Student: What surface does this nanobody cover on its target, uridylate kinase from a Euryarchaeota archaeon?

The target sequence is: MQDTIVIALGGSLLSSDESDKIDLWKIDFVNLIGSVLDSGMKIFIVVGGGKLARINISKAKKEGVDDEFKLDLIGIDATRENAREIIELFQNVQNLNKNVPQSIEEVSKSFENYDLTIMGGTVPGHTTDTVAIKLAKEIKSKLVVIATNVSHVYTGDPRKDRNATPIEKLSLKELGELSGVGKSIQPGSSFAVDPIGVSLAMDNNLPLVILNGHDVENLRKAIYGEPFKGTIVYGDD

The starting nanobody is: QVQLVESGGGLVQAEGSLRLSCLVSGDFFDLFAKGWYRQAPGKQREFVARIYRIGKTEYADSVRGRFTISKDNSKKTLYLQMGSLQPEDTAVYYCRLNPYDSYWGQGTQVTVSS

This is the structural model for those sequences.
């Protein structure tokens, strides 16, 4: 079976006040993905909504939409629009899926046909990270790379706790305890991966890599299995 | 805890061949770049070859074209096929996983006689 990698690409990476930086980032990212495809891997990218999702949801609220389900669907549509823009960067890739799958089932059914698949959200209530982890479970990928705007998992919320420190490595069990999977910590907020995604990774003993994706060389190191700036979450034996 | 066990060393004549193996216990084999290093008597440990998680390889100039690194993920085993061996290849060969915490094997002796 051909080796696979799943990348959760945070939507925050797709927008910048400095347009020159986002153009350079795109070039570097395309070159990196190309090098990984050349090694014979299948690549799956799950793209977040970021600024586009926030803008579209804010606009819908101003126009009178207040149904949470409808607002979540608007956010999902933004993730899919971002995914289409990422697909456009790879039009020279022979086995590119030119469509944006809308479910993990769609990806599983077309698994053998493509080497590069790029998608957005699936159902309300699932973050980019959760979708990526669910996909990795389904296709039996051995790692999920979470490329976002934070560099590490921290011991607490660094915006609220000046004593919070970055963690370079921890087990899935430790991540679950830290993120409040189970009972004891308020959900959401301060952690790089939402509790639904963490619980799913724990249940499947699926390792995670978490890093700031603005530094494409750092992303390359993580994908290549070199030491990188970020957090590795290893499976329990 | 990760353990690395090298094997396949021995005495061989110049121009001969050996195949080294490194069996990795634990689940870290699939996550990290891994490679071979060697240390001749009285010398510093030096890089020999590396294979990245994605399958790309890198070699020291002194062994390029003569040595081939490979891996078998199902057996959790790293290999070094050594050909055209010369006396200067005589060393203890170590395998290494390259995570944040370095993991080294105990080494296997390769001796190349003239």
């Amino acid at each position: 079976m051909q080796d696979t990698i799943v990348i959760a690409l945070g939507g925050s990476l797709l927008s910048s006040d400095e347009s020159d930086k986002i153009d350079l980032w795109k070039i570097d990212f395309v070159n990196l993905i190309g090098s990984v495809l050349d090694s014979g891997m299948k690549i799956f990218i799950v793209v977040g909504g970021g600024k586009l999702a926030r803008i579209n949801i804010s606009k819908a609220k101003k126009e009178g939409v207040d149904d949470e389900f409808k607002l979540d669907l608007i956010g999902i549509d933004a993730t899919r629009e971002n995914a289409r823009e990422i697909i456009e960067l790879f039009q020279n890739v022979q086995n590119l899926n030119k469509n944006v799958p809308q479910s993990i089932e769609e990806v599983s059914k077309s698994f053998e046909n493509y080497d590069l698949t790029i998608m957005g959200g699936t159902v309300p209530g699932h973050t980019t990270d959760t979708v990526a982890i669910k996909l990795a479970k389904e296709i039996k990928s051995k790692l999920v790379v979470i490329a976002t705007n934070v560099s590490h998992v921290y011991t607490g919320d660094p915006r609220k706790d000046r004593n919070a420190t970055p963690i370079e490595k921890l087990s899935l069990k430790e991540l679950g305890e830290l993120s409040g999977v189970g009972k004891s910590i308020q959900p959401g907020s301060s952690f790089a991966v939402d509790p639904i995604g963490v619980s799913l990774a724990m249940d499947n003993n699926l390792p995670l890599v978490i890093l700031n994706g603005h530094d494409v060389e750092n992303l390359r190191k993580a994908i290549y299995g070199e030491p990188f700036k970020g957090t590795i979450v290893y499976g329990d034996d | 805890q990760v353990q690395l066990v090298e094997s396949g060393g021995g005495l061989v004549q110049a121009e001969g061949s050996l195949r080294l193996s490194c069996l990795v216990s634990g689940d870290f084999f699939d996550l990290f770049a891994k490679g071979w290093y060697r240390q001749a008597p009285g010398k510093q440990r030096e890089f020999v070859a590396r294979i990245y998680r994605i399958g790309k390889t890198e070699y020291a100039d002194s062994v390029r074209g003569r040595f081939t690194i490979s891996k078998d993920n199902s057996k959790k085993t790293l290999y070094l096929q050594m050909g055209s061996l010369q006396p200067e290849d005589t060393a203890v060969y170590y395998c290494r996983l390259n995570p944040y915490d370095s993991y080294w094997g105990q080494g296997t002796q390769v001796t190349v006689s003239s």

Tutor: It covers a patch of helices, strands and loops formed largely by the target's C-terminal region. The binder's CDR2 gathers around target Tyr224 and Ser39, CDR1 lies across target Pro207, Ile232 and Tyr234, and CDR3 also reaches Ile232. All structures and binding effects here are computed, not measured.

Student: What does p.Tyr100Leu do in the binder's CDR3?

Tutor: It is expected to reduce affinity, so the starting sequence remains the working design. Both tyrosine and leucine rest against target Ile232. The shorter, branched leucine may fit this surface less well, but the contacts do not settle the cause.

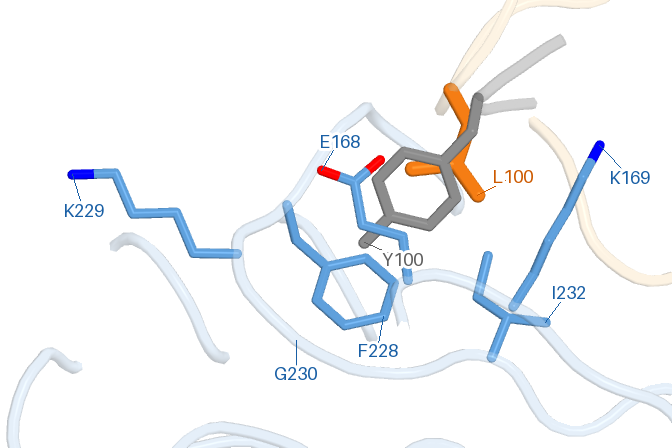
Binder mutation p.Tyr100Leu, with the old side chain gray, the new one orange and target residues, including Phe228 and Ile232, blue. Each close-up shows one of several predicted models, with close polar atoms joined by dashes; the text counts only contacts that most of the models share.

Student: And p.Arg53Gly, in CDR2?

Tutor: That is expected to reduce affinity greatly. Binder Arg53 lies against target Leu143 and Tyr224, hydrogen-bonds to the backbone of Ile223, and pairs its own backbone with that of Tyr224. The glycine variant cannot be placed reliably on the target. Removing the side chain and loosening the backbone probably costs the loop an anchor.

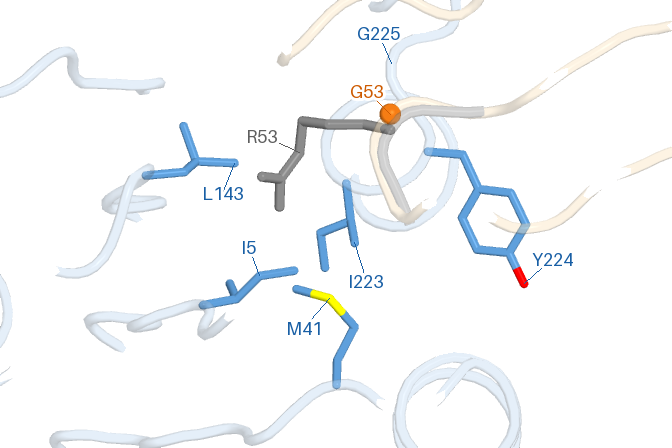
Binder mutation p.Arg53Gly beside target Leu143, Ile223 and Tyr224.

Student: What about its neighbor, with p.Ile54Tyr?

Tutor: This too is expected to reduce affinity sharply. Binder Ile54 nestles among target Ser39, Met41, Ile223 and Tyr224, with a hydrogen bond from its backbone to Ser39. With tyrosine, no dependable binding arrangement emerges. A space that suits a compact hydrophobic side chain may be too tight for a large ring.

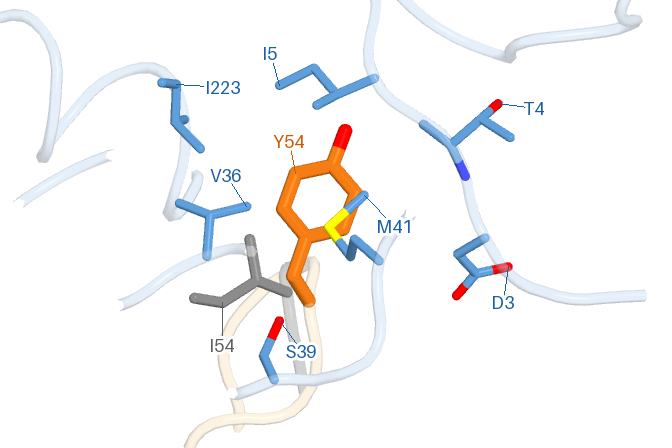
The p.Ile54Tyr variant laid onto the earlier design's pose, with target Val36, Ser39, Met41 and Ile223.

Student: How does p.Asp101Leu fare in CDR3?

Tutor: It is expected to reduce affinity. Binder Asp101 has no consistent partner at this stage, and leucine only grazes target Lys169. An acid plausibly suits the surroundings of that positive charge better than a hydrophobic group with little to bury itself against.

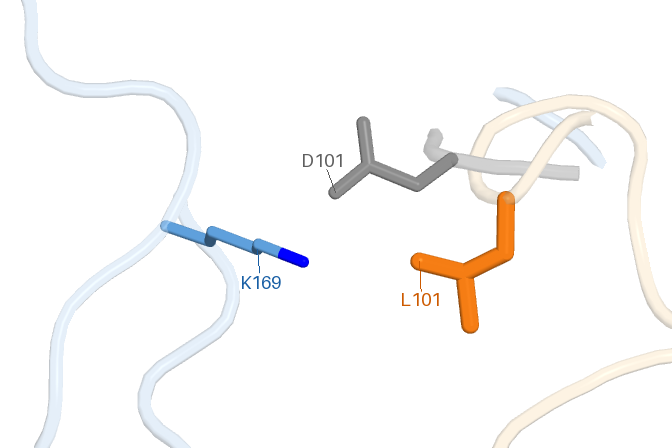
Binder mutation p.Asp101Leu near target Lys169.

Student: Back in CDR2, what follows from p.Lys56Ile?

Tutor: Reduced affinity is expected, and the working design is still the original. Binder Lys56 runs along target Ser39 and Tyr224 and hydrogen-bonds to the latter. Isoleucine still touches Tyr224 but loses the bond and the Ser39 contact, suggesting that lysine's reach and polar tip are useful.

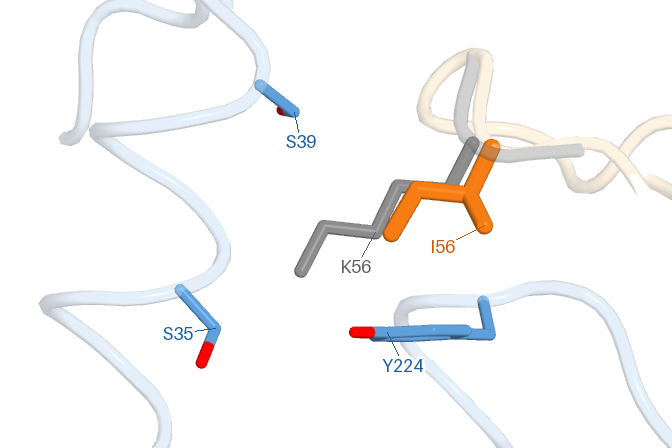
Binder mutation p.Lys56Ile with target Ser35, Ser39 and Tyr224.

Student: What happens with p.Asp30Tyr, in CDR1?

Tutor: It is expected to enhance affinity, and it enters the working design. Binder Asp30 hardly reaches target Lys142, whereas tyrosine settles against it. A lysine offers a long hydrocarbon stem as well as a charge, and a ring lying against it may gain more than an acid at the edge of contact.

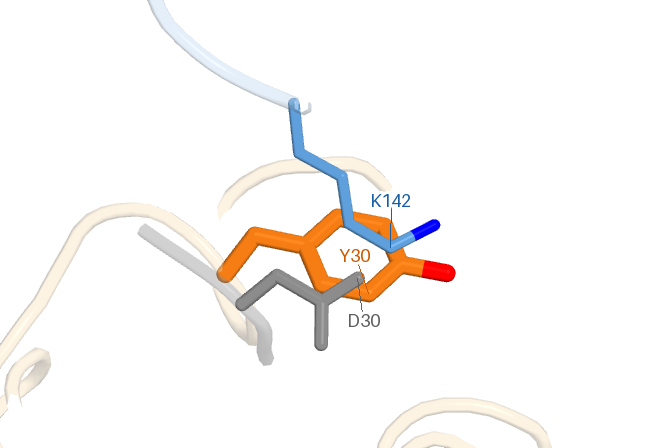
Binder mutation p.Asp30Tyr next to target Lys142.

Student: With Tyr30 in place, what does p.Tyr52Leu do in CDR2?

Tutor: A large reduction in affinity is expected, so binder Tyr52 stays. Either side chain contacts target Tyr224 and Glu226, so the partners alone do not explain the drop. The broad, flat ring may cover them more closely or support the shape of the loop.

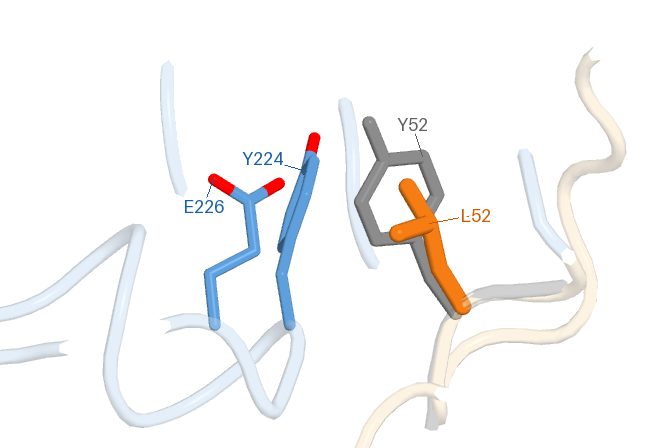
Binder mutation p.Tyr52Leu with target Tyr224 and Glu226.

Student: And p.Pro99Ser, in CDR3?

Tutor: This mutation is expected to enhance affinity and joins Tyr30 in the working design. Serine, like proline, only brushes target Pro227, but its neighbors change. Binder Tyr100 takes over from Asn98 in contacting Pro227, and binder Asp101 gains a salt bridge to target Lys169. Releasing proline's backbone constraint may let the loop settle into a better position.

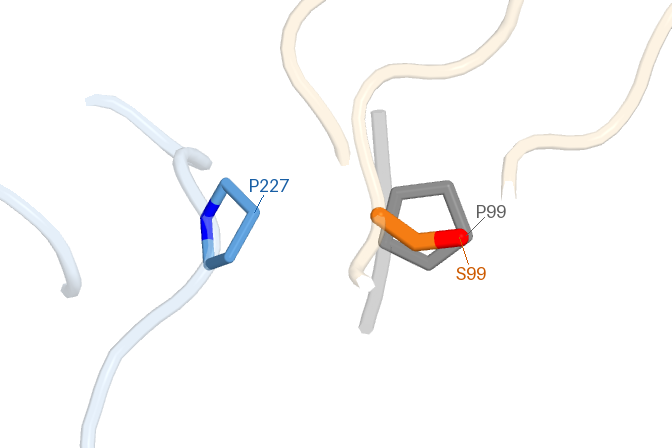
Binder mutation p.Pro99Ser near target Pro227.

Student: How does p.Asp101Tyr do in that altered loop?

Tutor: It is expected to reduce affinity and is not kept. Tyrosine leans on target Lys169 but cannot replace the salt bridge. Leucine also fares worse here, before that bridge forms, so the preference may be more generally for a small, acidic side chain near the lysine.

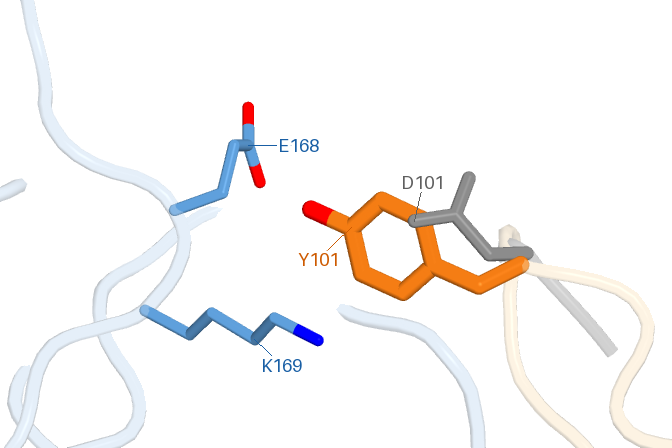
Binder mutation p.Asp101Tyr with target Glu168 and Lys169.

Student: What about p.Tyr103Asp, further along CDR3?

Tutor: Affinity is expected to stay about the same, and the working design keeps Tyr103. Its hydrogen bond to target Lys169 disappears in the variant, and aspartate finds no lasting partner. Binder Asp101 also loses its salt bridge, and binder Tyr100 its contact with target Phe228. The contacts do not explain why this costs so little, which cautions against treating the bridge as essential.

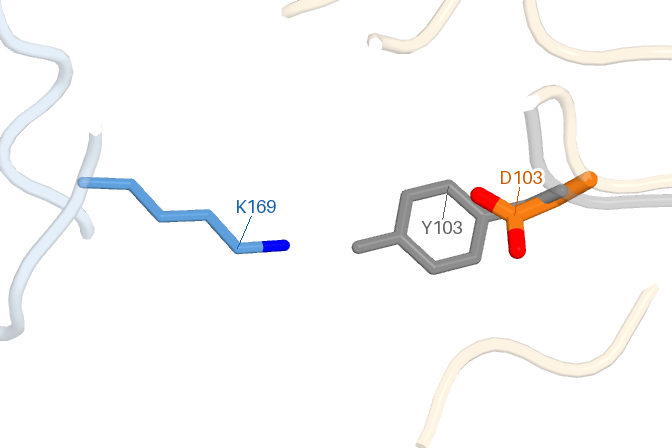
Binder mutation p.Tyr103Asp beside target Lys169.

Student: In CDR1, what is the effect of p.Phe28His?

Tutor: Little change in affinity is expected, so Phe28 remains. Its ring sits against target Tyr234, while histidine makes no stable contact. Binder Asp27 and Leu31 also lose packing against target Gly235 and Tyr234, respectively, and binder Arg53 shifts its packing from target Gly225 to Ile223. This part of the interface seems tolerant of rearrangement.

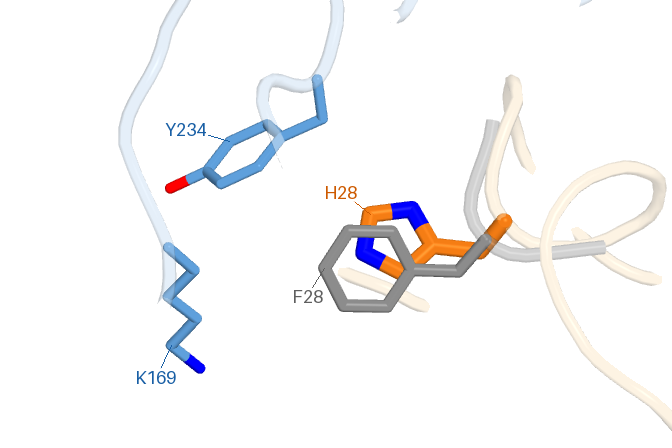
Binder mutation p.Phe28His with target Lys169 and Tyr234.

Student: Returning to CDR3, how does p.Tyr100Met compare?

Tutor: It is expected to leave affinity roughly unchanged and is not carried forward. Binder Tyr100 now lies against target Pro227 and Phe228. Methionine keeps only Pro227, while binder Phe28 picks up target Lys169. A long, flexible side chain may substitute better than leucine, though the two are compared with different working designs.

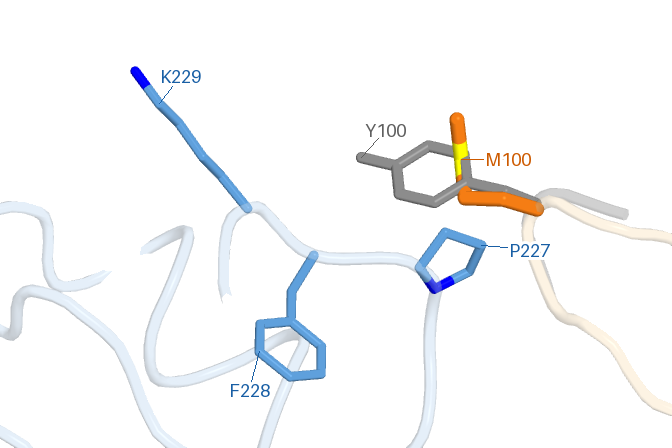
Binder mutation p.Tyr100Met with target Pro227, Phe228 and Lys229.

Student: What does p.Phe32Tyr do in CDR1?

Tutor: Predicted affinity is essentially the same, and Phe32 stays. Both rings rest on target Ile232, and the added hydroxyl gains no hydrogen bond to the target. Binder Lys56 gains a contact with target Ser39, without evident benefit.

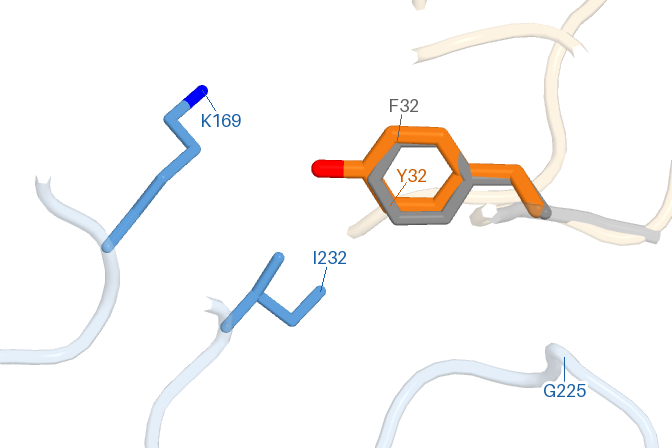
Binder mutation p.Phe32Tyr with target Lys169, Gly225 and Ile232.

Student: And p.Asp27Asn, in the same loop?

Tutor: No clear shift in affinity is expected, so the working design is unchanged. Binder Asp27 touches target Pro207 and Gly235 and hydrogen-bonds to the Gly235 backbone, but sits near another negative charge, target Asp237. Asparagine removes that pairing, still touches Gly235 and bonds to the backbone of target Asp236 instead. Losing the Pro207 contact may offset the relief, or the repulsion may simply be mild.

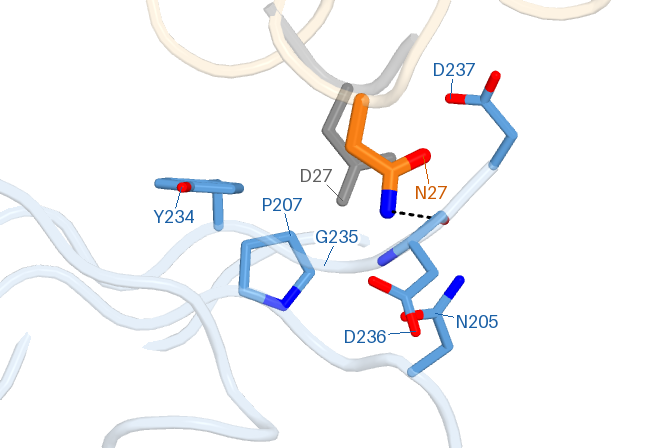
Binder mutation p.Asp27Asn with target Pro207, Gly235, Asp236 and Asp237.

Student: What about p.Asp27Pro?

Tutor: It is expected to enhance affinity and becomes part of the working design. Proline gives up aspartate's contacts and its charge, and lies against target Tyr234. Binder Phe28 also gains contact with target Lys169, and binder Tyr30 a hydrogen bond to target Asp3. Given the asparagine result, removing the charge seems insufficient alone. Proline's ring probably suits the aromatic surface, and its rigidity may help position CDR1.

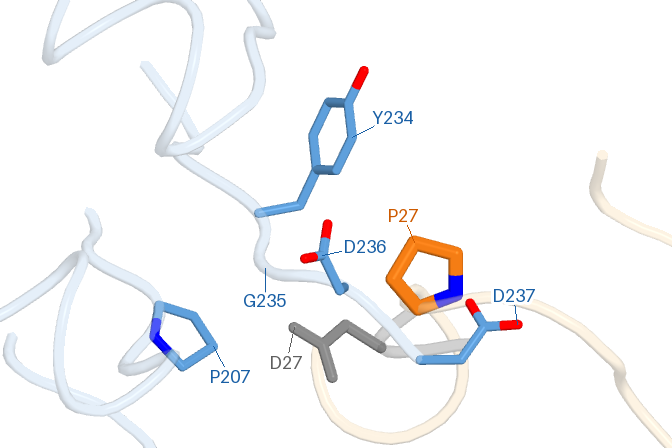
Binder mutation p.Asp27Pro with target Pro207, Tyr234 and Asp237.

Student: Which design comes out best overall?

Tutor: The one carrying p.Asp27Pro + p.Asp30Tyr + p.Pro99Ser. Together these mutations are expected to enhance affinity greatly over the start, and the interface is predicted with confidence.

Its sequence is: QVQLVESGGGLVQAEGSLRLSCLVSGPFFYLFAKGWYRQAPGKQREFVARIYRIGKTEYADSVRGRFTISKDNSKKTLYLQMGSLQPEDTAVYYCRLNSYDSYWGQGTQVTVSS

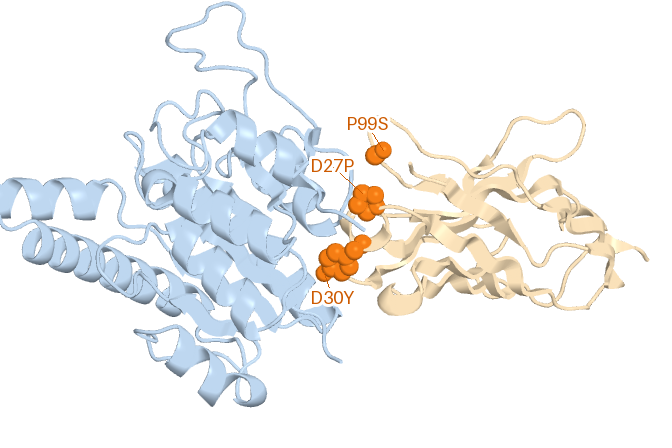
The whole final complex, with the target pale blue, the binder pale orange and the changed side chains, Pro27, Tyr30 and Ser99, as orange spheres.

Student: So what does this target want from a binder?

Tutor: Above all, the predictions favor an intact CDR2 around target Tyr224: an aromatic ring at binder position 52, arginine at 53, a compact hydrophobic residue at 54, and a long side chain with a polar tip at 56. In CDR1 they favor proline at 27 against target Tyr234, and tyrosine at 30 against target Lys142 and Asp3. In CDR3 they favor serine over proline at 99, tyrosine or methionine at 100, and aspartate at 101 near target Lys169. Binder positions 28, 32 and 103 tolerate the substitutions tried.

The predictions argue most strongly against leucine at 52, glycine at 53 and a bulky ring at 54. They also disfavor isoleucine at 56, leucine at 100, and trading the acid at 101 for a larger, uncharged side chain.